# Binder variants against the L,D-TPase catalytic domain

Target, an L,D-TPase catalytic domain-containing protein from Bacillota: MCGVTNPEKFEYKNGFEIDKEVKIKKPKIIIKKQKRILELWDGDILYGSYPVGLGWNPIGDKKKEGDGRTPEGEYYICIRNSKSKFYLSLGISYPNKEDGMEALNAGLIDQKTYEKIADAVNRKITPPWNTPLGGEIMIHGHGSHSDWTAGCVAVDNDIMDILWDNCPTGTPVIIEP

Starting design, a 63-residue minibinder: QYFDEFEKRVEAAAQAHLEKNPGLSPEELIALVRRDLGITYGRKAHIANEVVLFTLHEFRLNQ

Modelled complex:
């Protein structure tokens, strides 16, 4: 498949039963910012490769609220929201420990805030999103045509359906420059 | 798109600016809307940024 799997193929349809009921056992998301591609993996097997739109300021790692940049590094899906204003959304665990340490060293956050970030990451829960680092970086729908977001990763809605169906909380998300 | 009352106010402000100046950059549009509505930072600023940028995205698609 060229990278689009249609969710309406999940039910009792001749010739498509396998696609509808196949669950990815070891999901992993790799976002390649330079290529504008999101890859969905099952272990070592590439399941699909899909176009993305990034933040409006797409080059470079996110450093703070409002910079328009999409983060880079290792994350996980920390929340799932079916009532997103942009269709469905999967929350990325930005900031991670590396983001937090950089911000601490730069004086953007204090030690207490860094410790909250590190603790959330250690527990694989949602990190604090109300800090000067920003947050609420999602993979969400409403289209991959351009780099139009505040830092979120936008995909087409049919791709968002595939991600929603296969990526529970805890799914690793790697965002490469 | 399902927006609450705050988000609708942000969308309307962004649309009004775009009607007057369709060439606004993302950064310029965010600044104008946040100034109009008195939004400084925090969660409302994040929501506003997202709604402004979505509005700009939709506006450009419909040109």
């Amino acid at each position: 498949m060229c990278g689009v799997t249609n969710p309406e193929k999940f039910e009792y349809k001749n010739g498509f039963e396998i696609d509808k009921e196949v669950k990815i056992k070891k999901p992993k998301i790799i976002i390649k910012k330079q290529k504008r591609i999101l890859e969905l993996w099952d272990g070592d097997i590439l399941y699909g490769s899909y176009p993305v739109g990034l933040g409006w300021n797409p080059i470079g790692d996110k450093k703070k609220e409002g910079d328009g940049r999409t983060p880079e590094g290792e994350y996980y899906i920390c929340i799932r929201n079916s009532k997103s204003k942009f269709y469905l959304s999967l929350g990325i665990s930005y900031p991670n420990k590396e983001d937090g340490m950089e911000a601490l060293n730069a004086g953007l956050i204090d030690q207490k805030t860094y410790e909250k970030i590190a603790d959330a990451v250690n527990r694989k829960i949602t990190p604090p999103w109300n800090t000067p680092l920003g947050g609420e970086i999602m993979i969400h729908g409403h289209g991959s045509h351009s780099d139009w977001t505040a830092g979120c990763v936008a995909v087409d809605n049919d791709i968002m359906d595939i991600l929603w169906d296969n990526c529970p909380t805890g799914t690793p998300v790697i965002i490469e420059p | 798109q399902y927006f609450d009352e705050f988000e609708k106010r942000v969308e309307a402000a962004a649309q009004a600016h775009l009607e007057k100046n369709p060439g606004l950059s993302p950064e310029e549009l965010i600044a104008l809307v946040r100034r109009d509505l008195g939004i400084t930072y925090g969660r409302k600023a994040h929501i506003a940024n997202e709604v402004v940028l979505f509005t700009l995205h939709e506006f450009r698609l419909n040109q």

Every structure and every binding outcome on this page is computed, not measured.

Variant 1. The first substitution is V to A at position 51, in helix 3 of the binder. In the starting design, V51 rests against the target's K85, a lysine that also has the binder's F3, E7 and E50 around it. Computed binding stays about level, so the starting design remains the best design so far. A51 has only a marginal contact with K85. Around it the contacts rearrange: E11 takes over from E7 as a salt-bridge partner of K85, and F54 now touches the lysine while F3 no longer does. A likely reading is that the small loss of nonpolar surface is tolerable because other residues still hold K85.

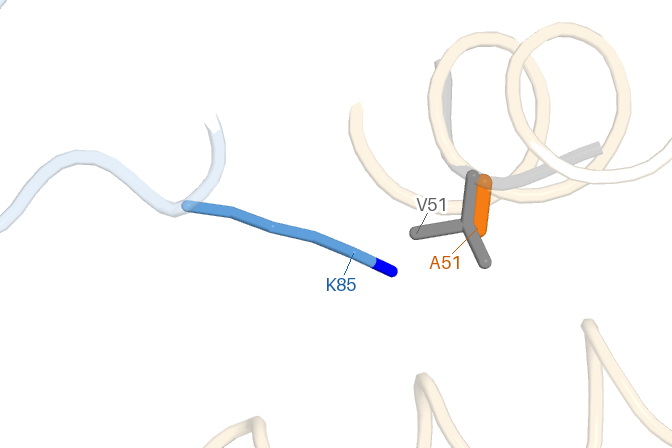
Close-up of V51A beside the target's K85, with the old side chain in gray, the new one in orange and the target's residues in blue. In every panel, a dashed line is a polar contact in that particular model; the discussion ignores those that don't recur across predictions.

Variant 2. Also in helix 3, L changes to E at position 53. L53 sits against W56, T149 and A150 of the target, a mostly nonpolar patch. The variant is predicted to bind much worse, and the starting design stays in front. The model gives no trustworthy placement for this variant, so there are no new contacts to read. The probable cause is charge: glutamate brings a negative group to a place where leucine offers a nonpolar one, and nothing listed around it is positively charged.

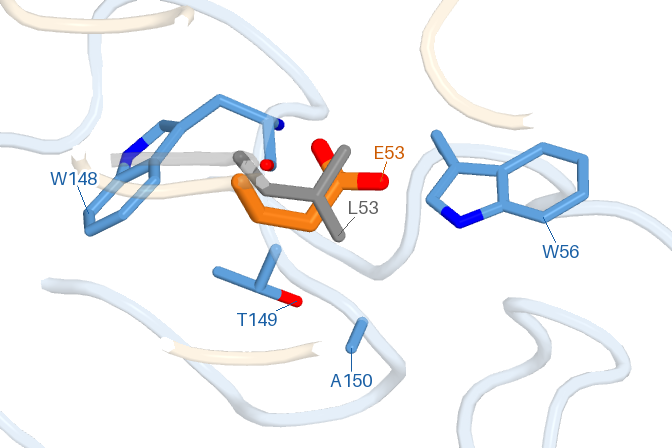
Close-up of L53E near W56, W148, T149 and A150 of the target.

Variant 3. At position 50 in helix 3, E becomes Q. E50 touches K85 and F86 on the target and forms a salt bridge with K85. Q is nearly the same size but has no charge. The substitution is expected to make little difference, and the starting design is kept. Q50 still lies against F86, but the salt bridge is gone, and neighboring V51 also loses its contact with K85. It seems that this one charge pair contributes little to the prediction, perhaps because E7 still pairs with the same lysine.

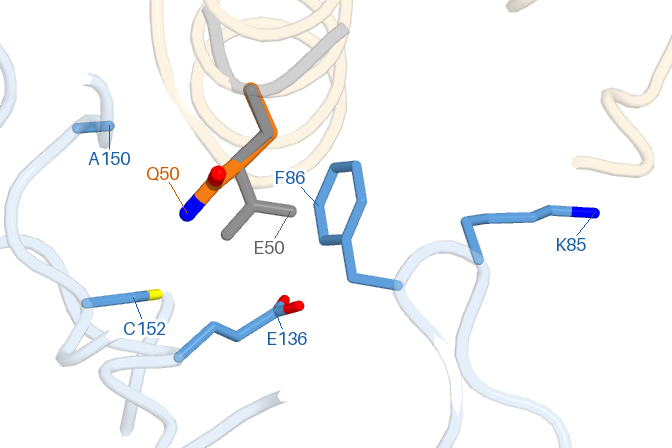
Close-up of E50Q, with K85 and F86 among the target residues drawn.

Variant 4. Near the end of helix 3, H changes to N at position 57. The H57 side chain hydrogen-bonds to the backbone of the target's H142 and lies against W148. No real change in binding is predicted, and the starting design carries on. N57 keeps the contact with W148 and exchanges the bond to H142 for one to H145. One polar side chain replaces another and still finds a hydrogen bond, which may be why the prediction holds steady.

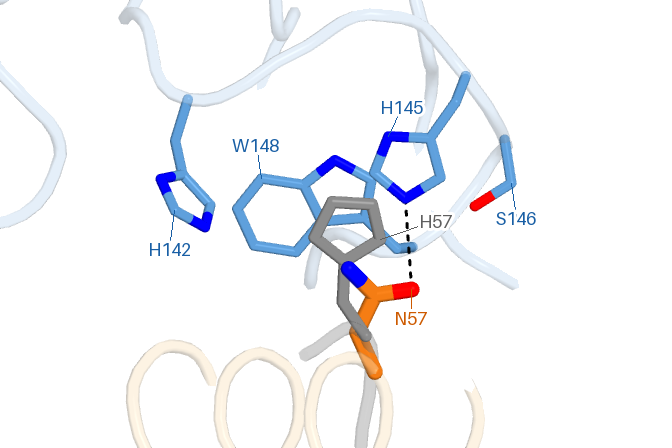
Close-up of H57N near H142, H145, S146 and W148 of the target.

Variant 5. This substitution is K to R at position 20, toward the end of helix 1. K20 has no lasting contact with the target. Predicted binding is essentially unchanged, so the starting design is still the one to build on. R20 makes no lasting contact either. Both side chains are positively charged, and neither reaches the interface, so there is little reason for the prediction to move.

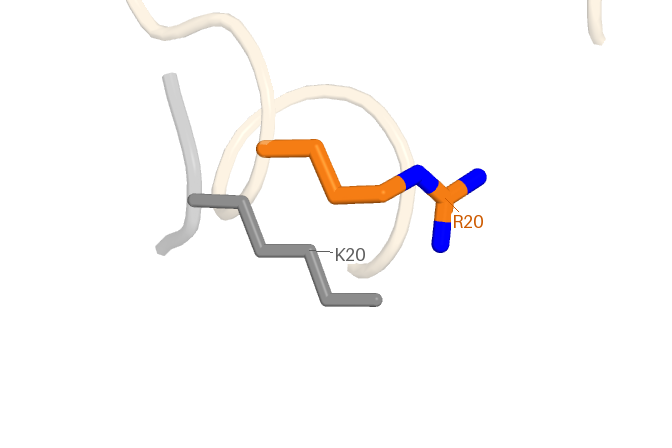
Close-up of K20R, where no target residue is close enough to be drawn.

Variant 6. In helix 2, P is replaced by L at position 26. P26 sits against W56, the same target tryptophan that L53 touches from helix 3. Computed binding goes down sharply, and the starting design is retained. Again the model offers no reliable placement, so the contacts cannot explain the loss. Leucine is nonpolar too, so a lack of nonpolar character is not the answer; the different size and shape of the side chain may be.

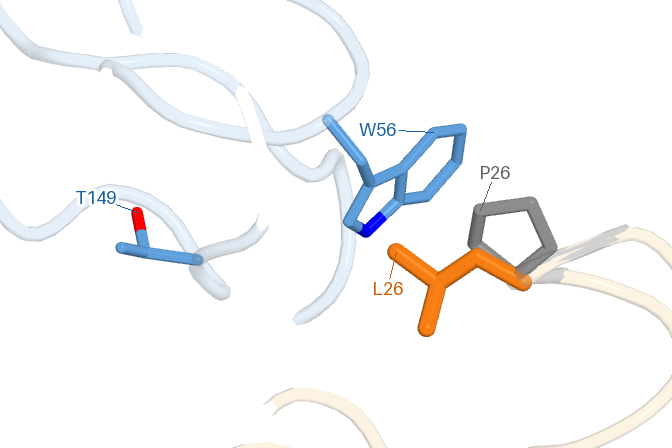
Close-up of P26L, laid onto the earlier design's pose, near W56 and T149 of the target.

Variant 7. Position 57 comes up again, this time with H changed to R. As before, the residue being replaced bonds through its side chain to the backbone of H142 and rests on W148. This variant is predicted to bind much better and becomes the best design so far. R57 itself shows the same listed contacts as H57. The visible differences are elsewhere: E50 now hydrogen-bonds to H140 and touches H140 and T149, while E7 loses its salt bridge with K85 and V51 its contact with that lysine. Arginine is longer and positively charged, but the contacts do not show how that produces so large a gain.

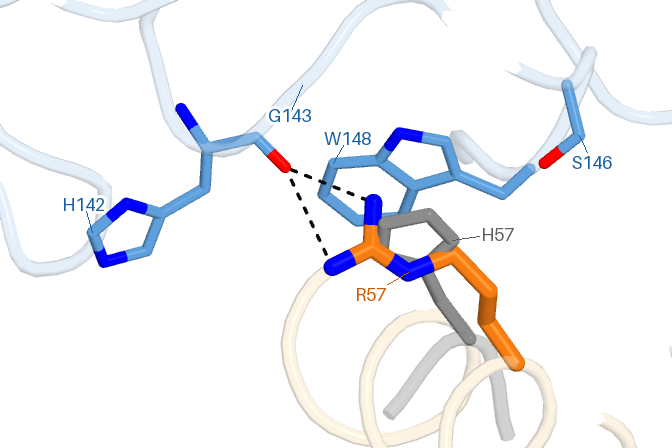
Close-up of H57R near H142, G143, S146 and W148 of the target.

Variant 8. Starting now from the design with R57, F changes to I at position 54 in helix 3. F54 lies among three aromatic residues of the target: F86, H142 and W148. The substitution is expected to hurt binding badly, and the R57 design stays the best so far. No dependable placement comes out of the model. Isoleucine is nonpolar but has no aromatic ring, so the likeliest loss is the flat aromatic surface that phenylalanine offers its aromatic neighbors.

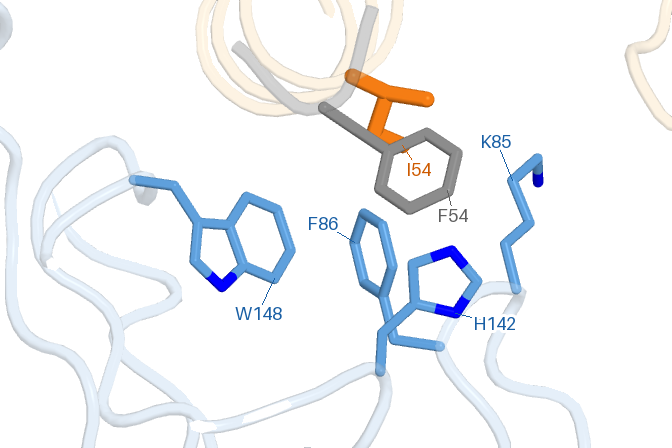
Close-up of F54I near K85, F86, H142 and W148 of the target.

Variant 9. Here E becomes A at position 50. In the R57 design, E50 is well connected: it touches F86, H140, T149 and C152, and hydrogen-bonds to H140 and to the backbone of A150. Even so, predicted binding comes out about even, and the R57 design is kept. A50 retains only the contact with F86. E7 regains its salt bridge with K85, while R43 loses its packing against E136 and H46 its bond to the backbone of G135. The polar contacts of E50 therefore appear to add little overall, which also makes them a doubtful explanation for the gain seen with R57.

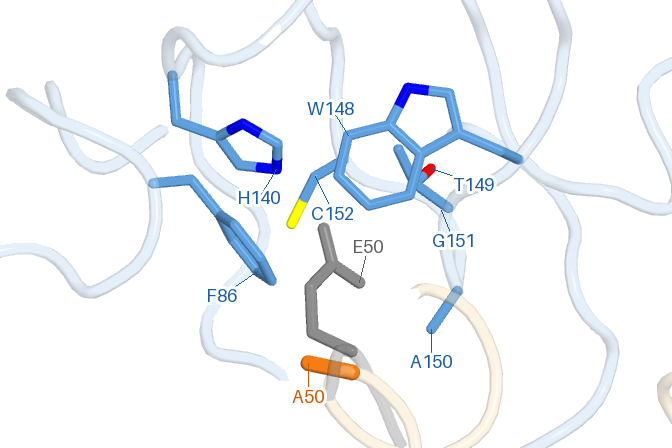
Close-up of E50A, with F86, H140, T149, A150 and C152 among the target residues drawn.

Variant 10. In helix 3, H changes to N at position 46. In the R57 design, the H46 side chain hydrogen-bonds to the backbone of W129 and G135 and packs against G134, G135 and E136. Computed binding goes up plainly, and this variant becomes the best design so far, carrying both N46 and R57. N46 keeps the bond to the backbone of W129 and the packing on G135 and E136, gives up the bond to G135, and adds a hydrogen bond to E136. V51 also touches K85 again. A compact polar side chain that can bond to the acidic E136 probably suits this loop well.

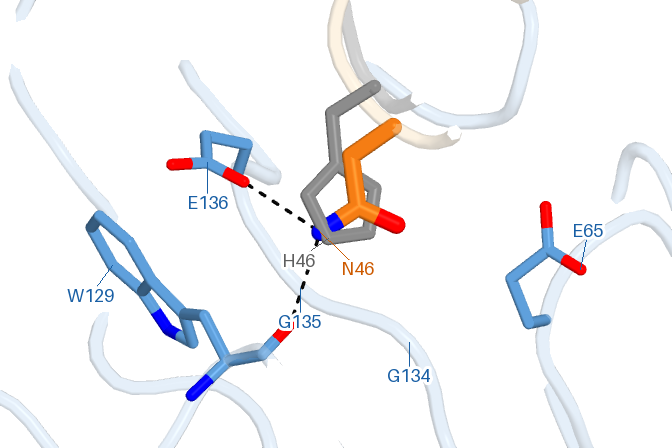
Close-up of H46N near E65, W129, G134, G135 and E136 of the target.

Variant 11. In helix 2, R is changed to V at position 34. R34 forms a salt bridge with the target's E65. The variant is predicted to bind far worse, so the design with N46 and R57 remains the reference. V34 has no lasting contact with the target. The damage extends to E136, where R43 loses both its packing and its salt bridge, and N46 swaps its bond to W129 for bonds with the backbone of E136. Valine has no charge to offer E65, and that is the simplest reason for the drop.

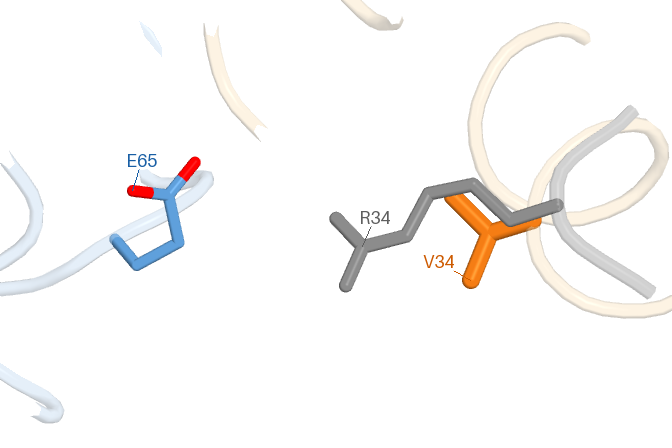
Close-up of R34V near the target's E65.

Variant 12. At the start of helix 3, G becomes Y at position 42. G42 only brushes W129 and N130. Predicted binding falls heavily, and the design with N46 and R57 is kept. Y42 does gain contacts of its own, against N130, T131 and P132. Meanwhile R43 loses its salt bridge and packing with E136, and N46 loses its bond to the backbone of W129. A large side chain where there was none probably pushes its neighbors out of place, and the added contacts do not make up for it.

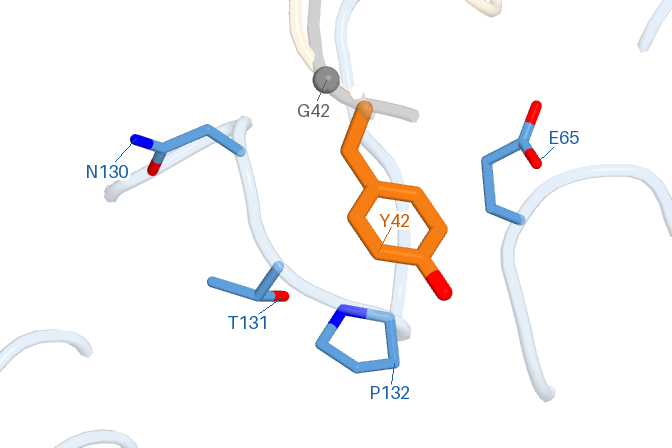
Close-up of G42Y near E65, N130, T131 and P132 of the target.

Variant 13. Still in helix 3, A changes to P at position 45. A45 comes only lightly into contact with the target's E65. The substitution is expected to weaken binding severely, and the best design so far does not change. P45 packs against E65, as does Y41, yet R43 again loses its salt bridge with E136 and N46 its bond to W129. Proline fits poorly within a helix, so a disturbed helix 3 is a reasonable suspicion.

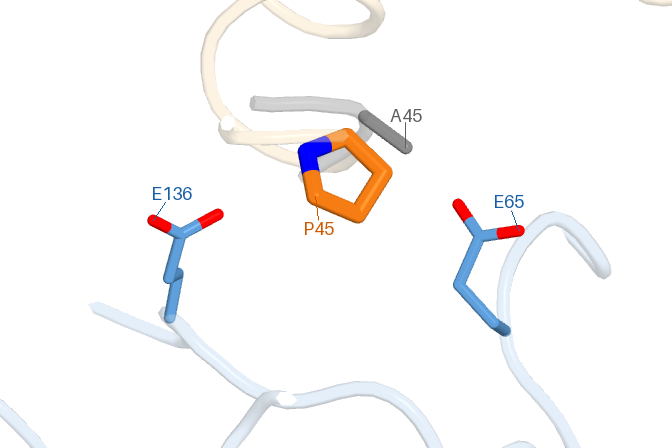
Close-up of A45P near E65 and E136 of the target.

Variant 14. Position 50 is tried with an aromatic residue, E to F. E50 touches F86, H140, T149 and C152, with hydrogen bonds to H140 and to the backbone of A150. Computed binding drops a long way, and the design with N46 and R57 stands. F50 contacts only F86, while R43 loses its packing on E136 and N46 its bond to W129 and its contact with G135. Alanine at this position also kept only F86 and cost nothing, so the missing polar contacts are unlikely to be the cause. The bulk of phenylalanine is the better suspect.

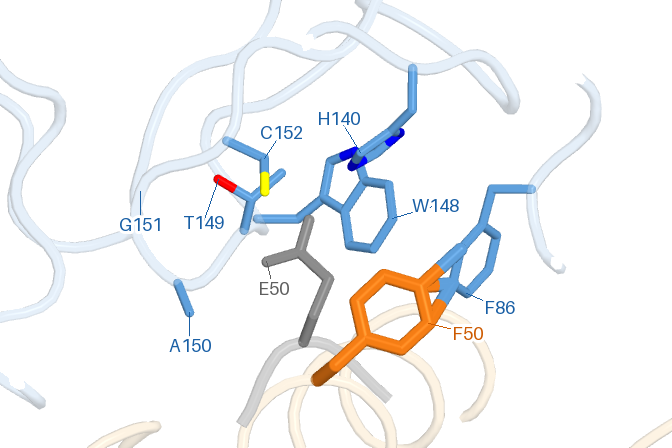
Close-up of E50F, with F86, H140, T149, A150 and C152 among the target residues drawn.

Variant 15. In the loop before helix 3, T is replaced by E at position 40. T40 has no lasting contact with the target. The prediction barely shifts, and the best design so far is unchanged. E40 makes no lasting contact either, although nearby Y41 now packs against E65. With the side chain away from the interface, even a new negative charge seems to matter little here.

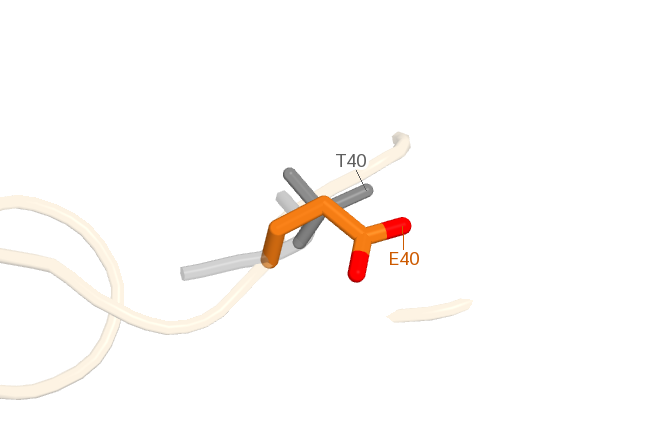
Close-up of T40E, where no target residue is close enough to be drawn.

Variant 16. The substitution is R to K at position 43, in helix 3. R43 packs against E136 and forms a salt bridge with it. The variant is predicted to bind worse, though not as drastically as several others, and the design with N46 and R57 is retained. K43 only grazes W129 and E136, with no salt bridge. N46 also loses its hydrogen bond to E136, and V51 its contact with K85. Lysine keeps the positive charge, so charge alone appears insufficient; the larger head group of arginine may hold E136 better.

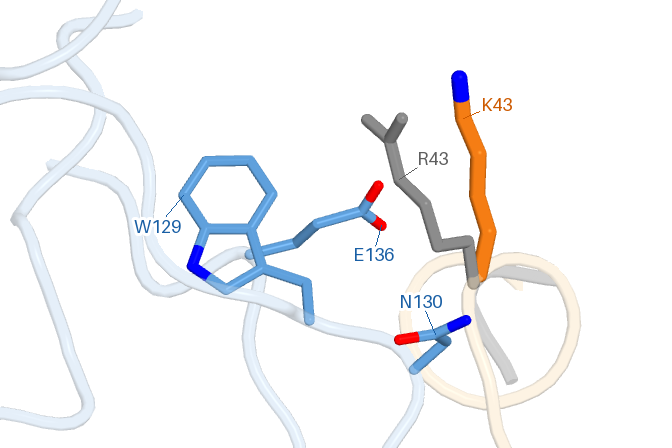
Close-up of R43K near W129, N130 and E136 of the target.

Variant 17. Position 53 returns, now with L changed to A. L53 packs against W56, T149 and A150. The smaller residue is expected to help: computed binding rises plainly, and this variant becomes the best design so far. A53 keeps all three contacts and adds W148. In helix 2, E27 gains a hydrogen bond to W56 and I30 comes to pack on it. A small nonpolar side chain probably lets the two surfaces sit closer together.

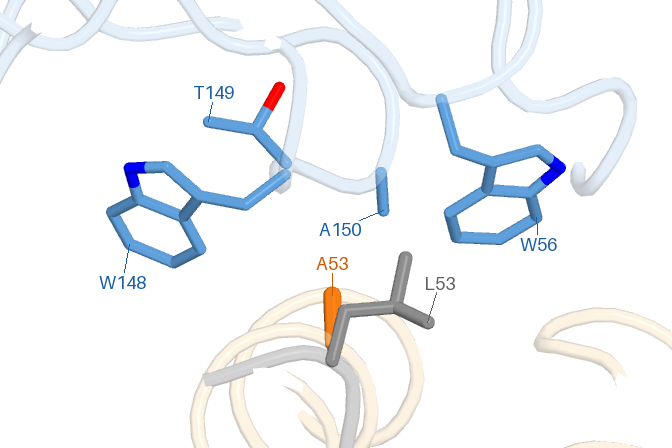
Close-up of L53A near W56, W148, T149 and A150 of the target.

The overall best is this last variant, which combines H46N, L53A and H57R. It is predicted to bind much better than the starting design.

Final design: QYFDEFEKRVEAAAQAHLEKNPGLSPEELIALVRRDLGITYGRKANIANEVVAFTLREFRLNQ

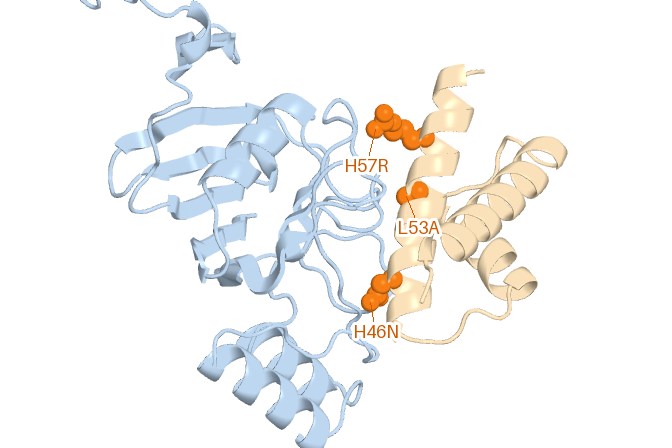
The whole final complex, with the target in pale blue, the binder in pale orange and the side chains that differ from the start as orange spheres.

What this target wants from a binder, as far as the predictions go, is a helix 3 that fits closely along the site, with helix 2 supporting it. The nonpolar center lies around W56, W148, T149 and A150. At position 53 the predictions favor a small nonpolar residue: alanine does better than leucine, and glutamate does very badly. Position 26 favors proline over leucine beside W56, for reasons the contacts leave open. Position 54 favors phenylalanine among F86, H142 and W148, and isoleucine is a poor stand-in.

The acidic residues of the target call for well-placed partners. The predictions favor arginine at 34 for E65 and arginine at 43 for E136, where lysine falls short. Asparagine at 46 is preferred to histidine beside W129, G135 and E136. At 57, arginine is strongly favored over histidine, while asparagine merely equals histidine; the listed contacts do not explain arginine's advantage.

Other positions are more forgiving. Glutamine and alanine are both tolerated at 50, but phenylalanine is not, so bulk is the thing to avoid there. Alanine is tolerated at 51, and positions 20 and 40, away from the target, hardly respond to the changes tried. Near the start of helix 3, the predictions warn against tyrosine at 42 and proline at 45. Both variants gain contacts locally yet lose the salt bridge between R43 and E136, a reminder that added contact helps little if it disturbs the residues that matter more.